The target is a flavoprotein from Actinomycetes.

Target sequence: MSAGVVGVVVSAAGGAELVRPRLVEPLFQRGWSVAVTATPTAATWLDAEGETSRIEQVTGWPVRSAPRLPQEVSPHPQVDCYAVVPATANMVAKIALGIADNQALTQVCEAVGGRQVPVVVFPRVNAAHAGQPAWDAHITTLQRAGVRLVYGEDVWPLHQPRSATGRELPWPAILRTIDDAMTAAGARRQER

Starting minibinder: MIKKYRIQILRDVPNLVRVRIFLIEGGRMRAIANFKLEEIDEIKDDEEVVRVIEEIRKKYGGPEDIEKSLEKKKDKRIFEVEVEQ

Predicted complex (target, then binder):
């Protein structure tokens, strides 16, 4: 039985509006605790729909979006795994380049660099974004850094921009990847 | 010594209530226990957690009392306790 905490990081891409019912609630069903951090734009989206309050109701922790002053107490517990879901193309690039210009990126970049806390990333992008010349290099960089990507034709094929398919995100693959990371993190915590 | 804990009792899904215990130390919180409410009387193998459970029972009663309280509080009870360890 694990007392682990998943740090969910939400950026402003399709699927952000579904994080509570499709990611947070199923993680609780699996027995994890969850603390949610949102990028500034994602926080605006979640606030507008009343989701920050609903997420806090379910998780017991406020949705975090702004950095704290150095003397302030963190509103979140220690995190055993970060899951960036959904990750915009911007988030993918900044993580790969080590650009930590908001609270969400500060947390994730530190975790990637420190290699003590596993990081799961689901890129929610279209085929045009993946055609951008730097994209493949960023994906490769994250893979080499040990980031667990939920990505690929066999996971969630990329579609052209403005394709109104309405298809589901690969929530089962996202959840499975987080579970695997949490199980690995739990084994490491017990050794300490 | 006296330690401070954050307790979260949440209805994760309609038929599952969990107790989550976080140690508050040095301005940081660390998860130390997570168990189903129905199992609260079966937790005996961690002396720190057992003493926290004793304080929870003093304040909120047994599992049935706690579950009734959750229904009145929108399925969420969050509080802090100080426990002599």
């Amino acid at each position: 039985m694990s007392a682990g905490v998943v740090g969910v990081v939400v950026s402003a891409a399709g699927g952000a509006e579904l994080v509570r019912p499709r990611l947070v609630e199923p993680l609780f069903q699996r027995g994890w605790s969850v603390a949610v951090t949102a990028t500034p734009t994602a926080a605006t989206w979640l606030d507008a729909e009343g989701e920050t309050s609903r997420i806090e109701q379910v998780t017991g922790w406020p949705v975090r979006s702004a950095p704290r002053l150095p003397q302030e107490v963190s509103p979140h517990p220690q995190v055993d795994c970060y899951a960036v879901v959904p990750a915009t193309a911007n988030m993918v690039a900044k993580i790969a380049l080590g650009i930590a210009d908001n609270q969400a990126l500060t947390q994730v970049c530190e975790a990637v660099g420190g290699r003590q806390v596993p990081v799961v990333v689901f890129p929610r992008v279209n085929a045009a974004h993946a055609g951008q010349p730097a994209w493949d290099a960023h994906i490769t960089t994250l893979q080499r850094a040990g980031v667990r990507l939920v990505y690929g034709e066999d996971v969630w094929p990329l579609h052209q921009p403005r394709s109104a398919t309405g298809r589901e995100l690969p929530w089962p693959a996202i959840l499975r990847t987080i579970d695997d990371a949490m199980t690995a993190a739990g084994a490491r915590r017990q050794e300490r | 010594m006296i330690k401070k804990y954050r307790i979260q009792i949440l209805r994760d899904v309609p038929n599952l209530v969990r107790v989550r215990i976080f140690l508050i130390e040095g301005g940081r919180m660390r998860a130390i226990a997570n168990f189903k409410l129905e199992e609260i009387d079966e937790i005996k193998d961690d002396e720190e957690v057992v003493r926290v459970i004793e304080e929870i029972r003093k304040k909120y009663g047994g599992p049935e009392d706690i579950e009734k309280s959750l229904e009145k509080k929108k399925d969420k009870r969050i509080f802090e306790v100080e426990v002599e360890q």

Every structure and every effect on binding described here is a computer prediction, not a measurement.

What does p.Lys76Asn do to the starting design? Lys76, on the binder's fourth strand, lies against the target's Gln57 and hydrogen-bonds to it. The variant scores about level with the start, and the mutation is not kept. Asn76 only grazes Gln57, and the backbone of binder Lys74 also loses its hydrogen bond to that residue, so neither bond seems essential.

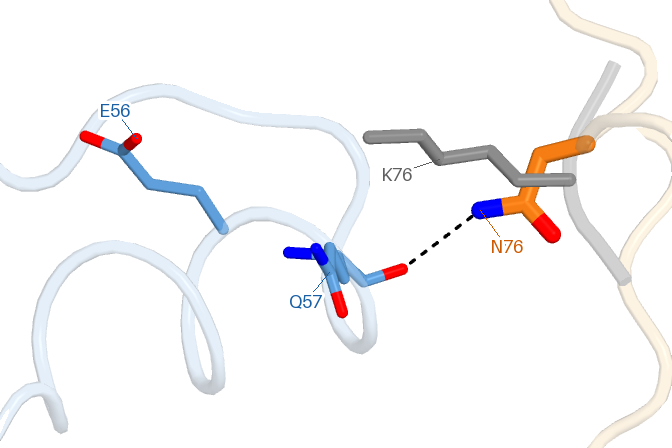
p.Lys76Asn beside target Glu56 and Gln57, with the old side chain in gray, the new one in orange and target residues in blue. Throughout, dashed lines are the polar contacts of just the one model drawn; the text goes by what most predictions agree on, which may be fewer bonds.

How does p.Leu10Tyr fare on the first strand? The binder's Leu10 makes only glancing contact with the target stretch from Gln57 to Gly60. The predicted effect is strongly negative, and the binder can no longer be placed reliably on the target. A light contact need not mean spare room: tyrosine's larger, rigid ring may simply not fit.

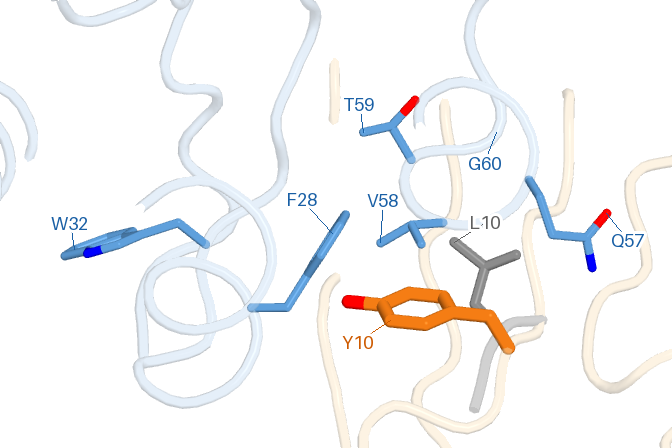
p.Leu10Tyr laid onto the earlier design's pose, among target Phe28, Trp32 and Gln57 through Gly60.

What happens with p.Asp12Val? Asp12 sits in a binder loop and rests against the target's Phe28. This variant scores far below the start. Val12 reaches target Glu25, Phe28 and Val58, and the binder's Leu16 and Arg18 gain contacts too. However, binder Val13 leaves target Gln29, and binder Arg20 loses its hydrogen bonds to target Trp32 and Ser33. The rearrangement may cost more than the added hydrophobic contact returns.

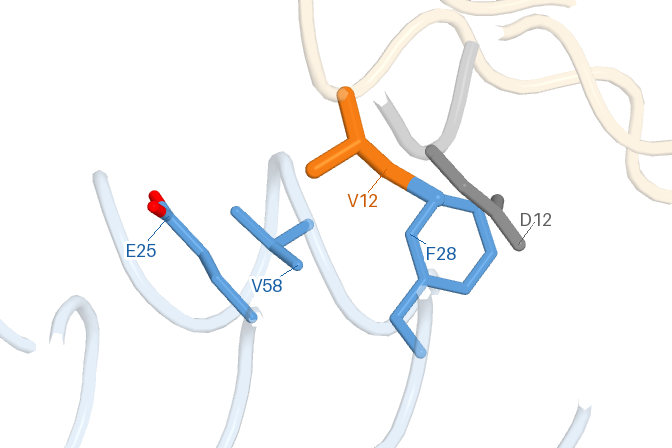
p.Asp12Val with target Glu25, Phe28 and Val58.

What about p.Asn34Tyr, on the third strand? The binder's Asn34 touches target Ala3 and hydrogen-bonds to the backbone of target Gly31. By the score, the result is far inferior to the start, with no dependable binding geometry. A small amide suits a close approach to a backbone, and a bulky ring probably cannot take its place.

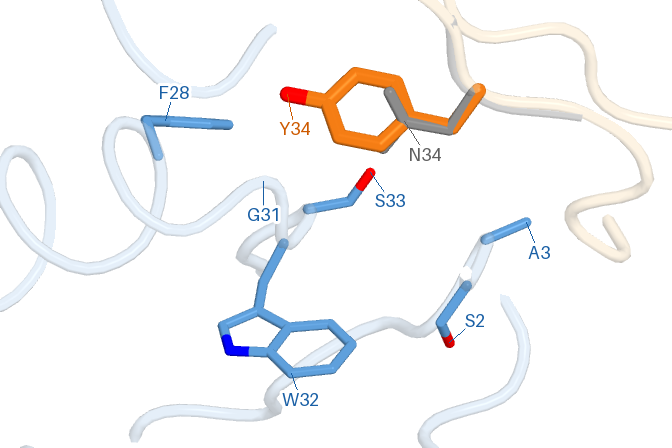
p.Asn34Tyr superimposed on the earlier pose, near target Ala3, Phe28, Gly31, Trp32 and Ser33.

How does the pair p.Arg6Val + p.Phe35Tyr compare? Arg6, on the binder's first strand, hydrogen-bonds to the backbone of target Gly60 and lies against target Trp61, while Phe35, on its third strand, touches target Met1. The pair scores far below the start and leaves the complex uncertain. Valine cannot make arginine's side-chain hydrogen bond, which is a plausible cause, but this step does not separate the two mutations.

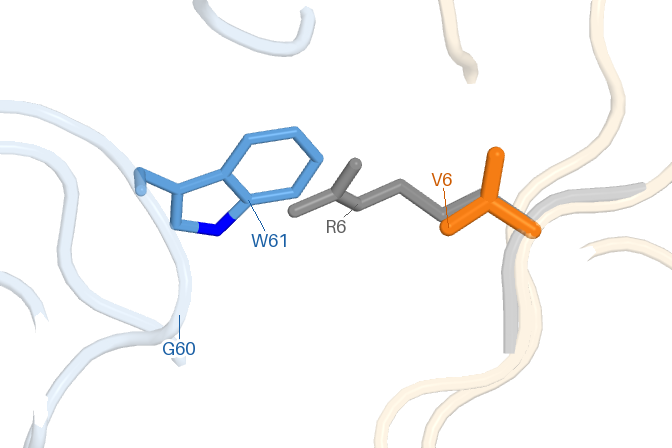
p.Arg6Val placed on the earlier pose beside target Gly60 and Trp61.

What comes of p.Phe22Trp + p.Ala31Asp? The binder's Phe22, on the second strand, nestles against target Trp61 and Pro77, and its Ala31, on the third, meets target Ala3. Their joint predicted effect is strongly negative, and no trustworthy pose emerges. Tryptophan might crowd the site, aspartate might put a charge where only a methyl group fits, or both may contribute.

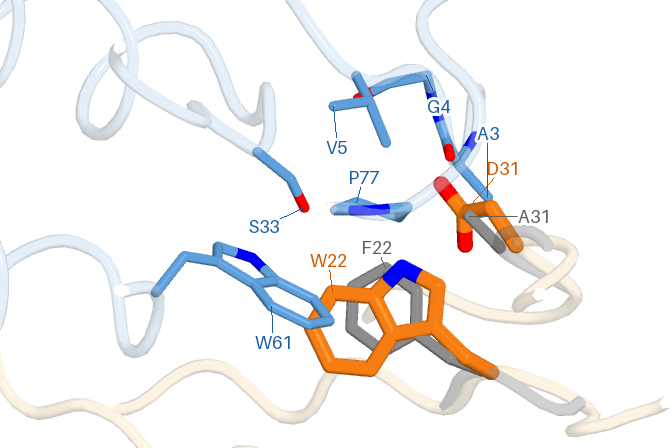
p.Phe22Trp + p.Ala31Asp overlaid on the earlier pose, with target Ala3, Gly4, Val5, Ser33, Trp61 and Pro77.

Where does p.Lys76His land? This step again replaces the binder lysine that touches and hydrogen-bonds to target Gln57. It scores far below the start, and the binder's placement becomes doubtful. Since asparagine is tolerated here, losing the lysine is unlikely to be the whole explanation. The shape of histidine's ring is a likelier problem.

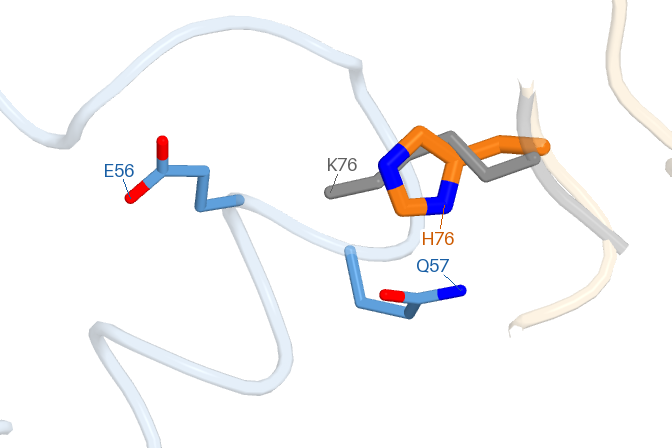
p.Lys76His on the earlier pose, next to target Glu56 and Gln57.

What does p.Phe22Ile change? It removes the binder's aromatic ring from its seat against target Trp61 and Pro77. The variant is far inferior to the start by the score, and its contacts cannot be read with confidence. Being hydrophobic is apparently not enough here, perhaps because branched isoleucine lacks the flat face that fits well against tryptophan and proline.

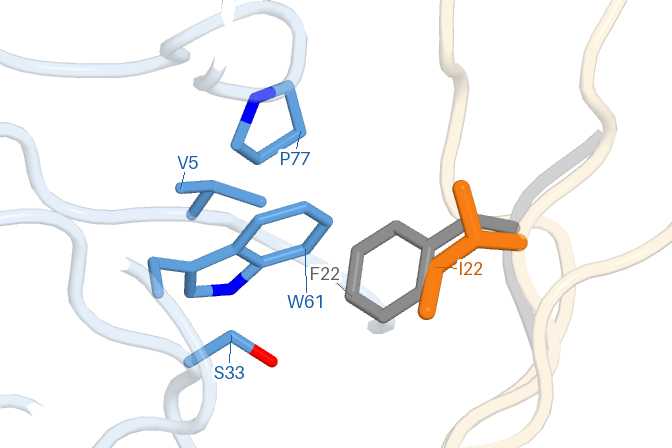
p.Phe22Ile set into the earlier pose among target Val5, Ser33, Trp61 and Pro77.

How does the design respond to p.Lys74Gln + p.Lys76Tyr? Both binder lysines engage target Gln57, loop residue Lys74 through its backbone and Lys76 through its side chain. The predicted effect is heavily negative, with no clear arrangement of the two proteins. A poorly tolerated ring at position 76 would fit the histidine result, though the mutation at 74 may share the blame.

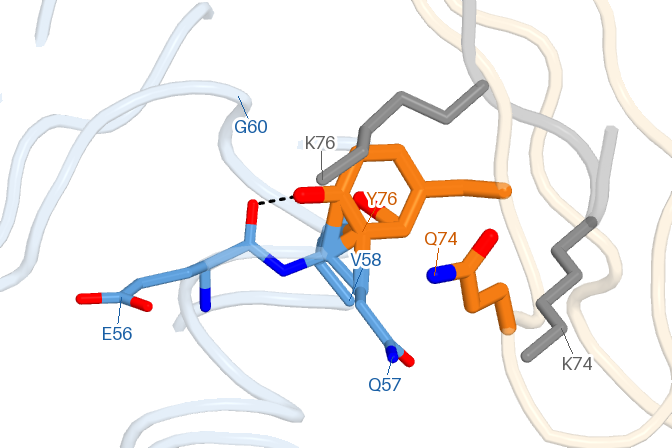
p.Lys74Gln + p.Lys76Tyr with target Glu56, Gln57, Val58 and Gly60.

What follows from p.Gln8Ile? Gln8, on the binder's first strand, lies over target Gly60 and Trp61 and hydrogen-bonds to the Gly60 backbone. The mutant scores far below the start and has no reliable docked position. Exposed backbone offers polar partners, which a flexible amide can probably satisfy better than a stiff, nonpolar side chain.

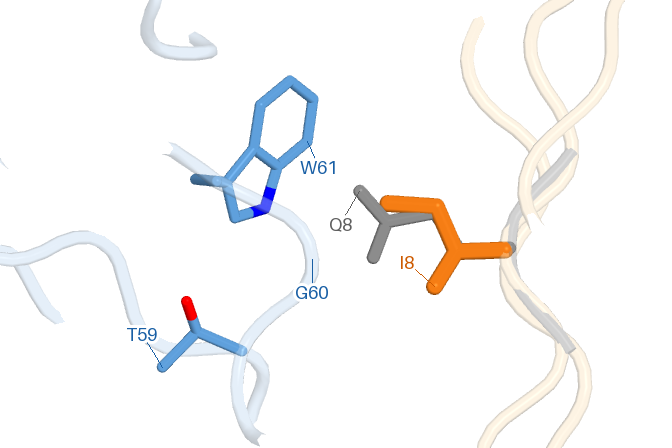
p.Gln8Ile laid over the earlier pose by target Thr59, Gly60 and Trp61.

And p.Arg6Ala on its own? This trims the binder arginine that bonds to the target's Gly60 backbone and leans on Trp61. The predicted effect is large and negative, and the pose is unresolved. With no second mutation involved, this step suggests that arginine's reach, hydrogen bonding and contact with the aromatic ring matter, consistent with the earlier pair containing valine.

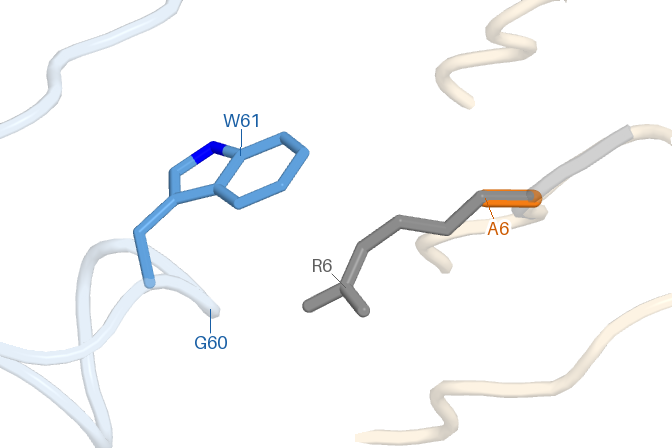
p.Arg6Ala superimposed on the earlier pose, with target Gly60 and Trp61.

What is the effect of p.Phe22Tyr? The mutation adds a hydroxyl to the binder ring that sits against target Trp61 and Pro77. It scores above the start and becomes the best design so far. Tyr22 keeps both contacts and adds hydrogen bonds to target Ser33 and Trp61. The likely advantage is a new polar anchor on an unchanged ring, which neither isoleucine nor tryptophan offers.

Elsewhere, binder Val13 shifts from target Gln29 to Glu25, binder Leu16 meets Gln29, and binder Arg18 bonds to the target's Phe28 backbone. The binder's Gln8 and Lys76 give up their hydrogen bonds.

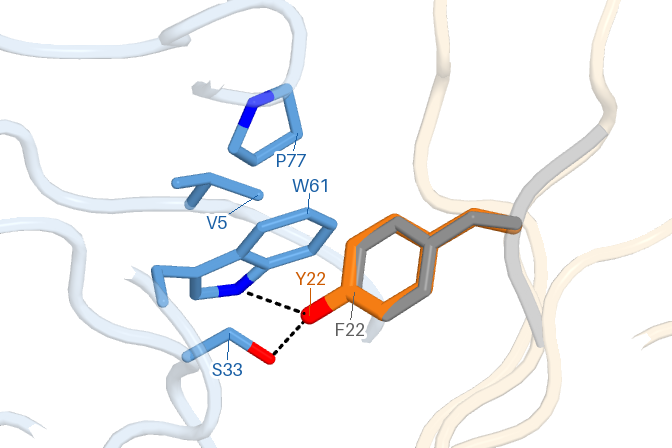
p.Phe22Tyr among target Val5, Ser33, Trp61 and Pro77.

With Tyr22 carried forward, what does p.Asp75Pro do? Asp75, in a binder loop, only brushes target Gln57. The variant scores far below the best design so far. Pro75 makes the same faint contact, but more distant links disappear: binder Leu16 to target Gln29, binder Arg18 to the target's Phe28 backbone, and binder Asn34 to target Ser33. Proline's restricted backbone may alter how the whole binder sits, although the local contacts do not explain the drop.

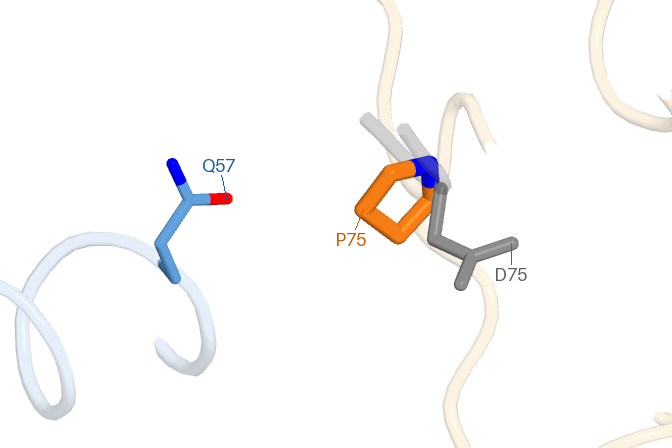
p.Asp75Pro beside target Gln57.

How about p.Lys74Gly, in the same loop? The binder's Lys74 hydrogen-bonds to target Gln57 through its backbone. By the score, this variant is far inferior to the best design so far, and its binding mode is uncertain. Glycine could in principle make the same bond, so the cost may come from a floppier loop.

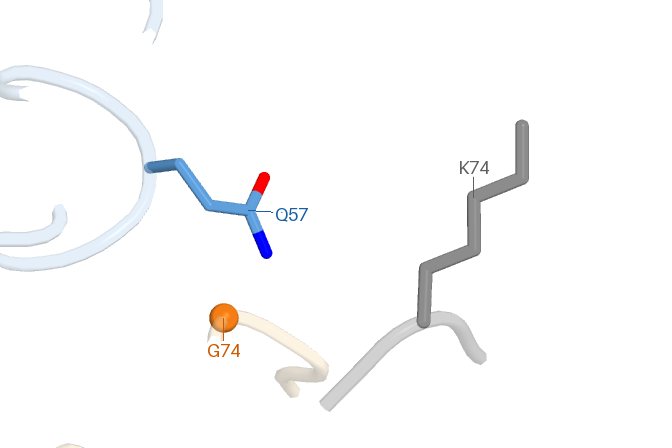
p.Lys74Gly overlaid on the earlier pose near target Gln57.

What does p.Arg20Gln do on the second strand? In the best design so far, the binder's Arg20 touches target Phe28 and hydrogen-bonds to target Ser33. The predicted effect is positive, and the mutation is kept alongside Tyr22. Gln20 retains the Ser33 bond, while binder Leu10 settles against Phe28 and binder Gln8 bonds to the backbone of target Thr59. The shorter, neutral side chain may let the first strand sit closer.

The gain comes despite some apparent costs. Binder Val13 loses target Glu25, binder Asn34 loses its bond to Ser33, and binder Asp12 now lies near the similarly charged Glu25.

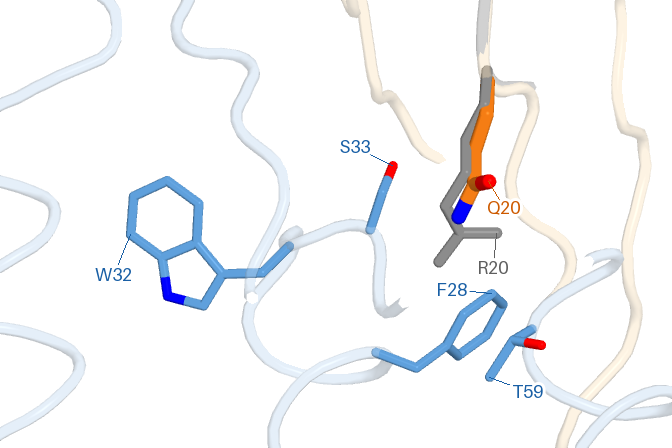
p.Arg20Gln with target Phe28, Trp32, Ser33 and Thr59.

How does p.Arg18Leu fare on that same strand? The binder's Arg18 hydrogen-bonds to the backbone of target Phe28 and Gln29 and rests against Phe28 and Gly31. This variant scores below the best design so far, so arginine stays. Leu18 keeps only the contact with Phe28, and binder Asp12 loses its hold on Phe28 and Gln29. The end of this target helix probably favors a hydrogen-bond donor for its backbone carbonyls, something leucine's side chain cannot supply.

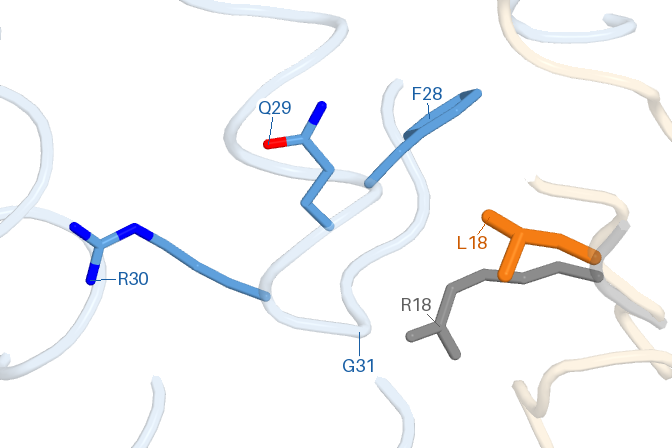
p.Arg18Leu facing target Phe28, Gln29, Arg30 and Gly31.

What results from p.Asp12Pro + p.Arg77Leu? The binder's Asp12 now touches target Glu25 and Phe28 and hydrogen-bonds to Gln29, with its negative charge close to that of Glu25. Binder Arg77, on the fourth strand, has no lasting contact with the target. The pair is superior by the score and becomes the best design so far.

Pro12 sits against target Phe28 and Val58, and binder Val13 regains Glu25. Binder Arg18 stops resting against Phe28 and Gly31, and Leu77 stays off the interface. Relief of charge repulsion and a snug nonpolar fit are plausible reasons. Valine also removed the charge and did badly, though in the starting design, so proline's particular shape or the changed surroundings may matter. Neither mutation is tested alone, so the credit belongs to the pair.

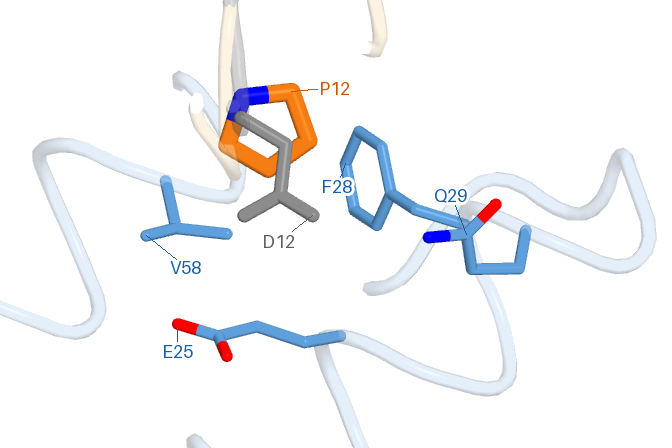
p.Asp12Pro with target Glu25, Phe28, Gln29 and Val58.

What about p.Asp46Asn + p.Ser69Glu? Asp46 lies in a binder loop and Ser69 in its third helix, and neither consistently touches the target. The predicted effect is roughly neutral, and the pair is not carried forward. The new side chains also make no stable contact, which probably explains why so little changes.

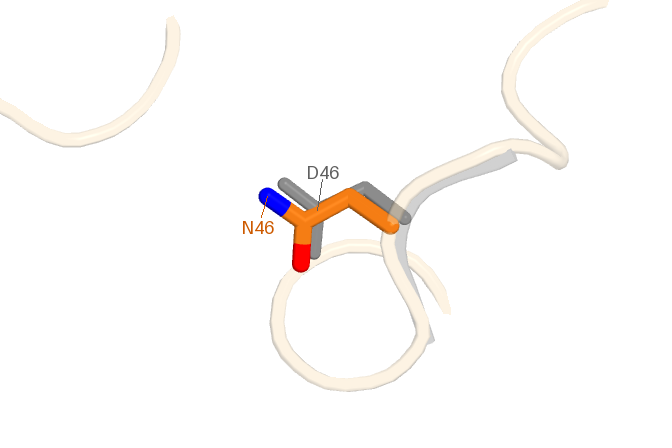
p.Asp46Asn, with no target residue near enough to be drawn.

The best design overall carries p.Asp12Pro + p.Arg20Gln + p.Phe22Tyr + p.Arg77Leu. It scores far above the start, and its interface is predicted with confidence.

Its sequence is: MIKKYRIQILRPVPNLVRVQIYLIEGGRMRAIANFKLEEIDEIKDDEEVVRVIEEIRKKYGGPEDIEKSLEKKKDKLIFEVEVEQ

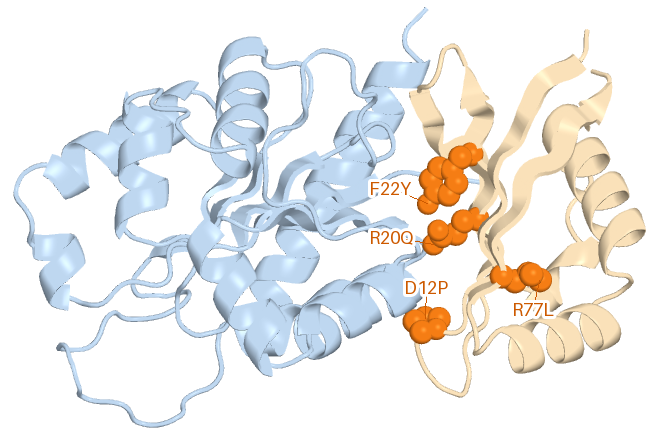
The whole final complex, with the target in pale blue, the binder in pale orange and the side chains that differ from the start as orange spheres.

Against this target, the predictions favor binder strands that combine contact with aromatic rings and hydrogen bonds to exposed backbone. Binder position 22 does best with tyrosine, which lies against target Trp61 and Pro77 while bonding to Ser33 and Trp61. Beside it, glutamine is preferred to arginine at position 20. The binder's Arg6, Gln8, Arg18 and Asn34 all bond to target backbone, and the predictions favor keeping these polar side chains.

Around target Phe28, the favored design presents modestly sized nonpolar residues: Leu10, Leu16 and Pro12, the last tested only together with Leu77. Binder Met29 also touches target Trp61 and Pro77 and pairs with the Gln78 backbone, although no step tests its importance.

The predictions argue against isoleucine at binder position 22, valine at 12, aromatic rings at 10, 34 and 76, and glycine at 74 or proline at 75. They also caution against judging a mutation by its own contacts, since a side chain can touch more of the target while the design as a whole scores lower.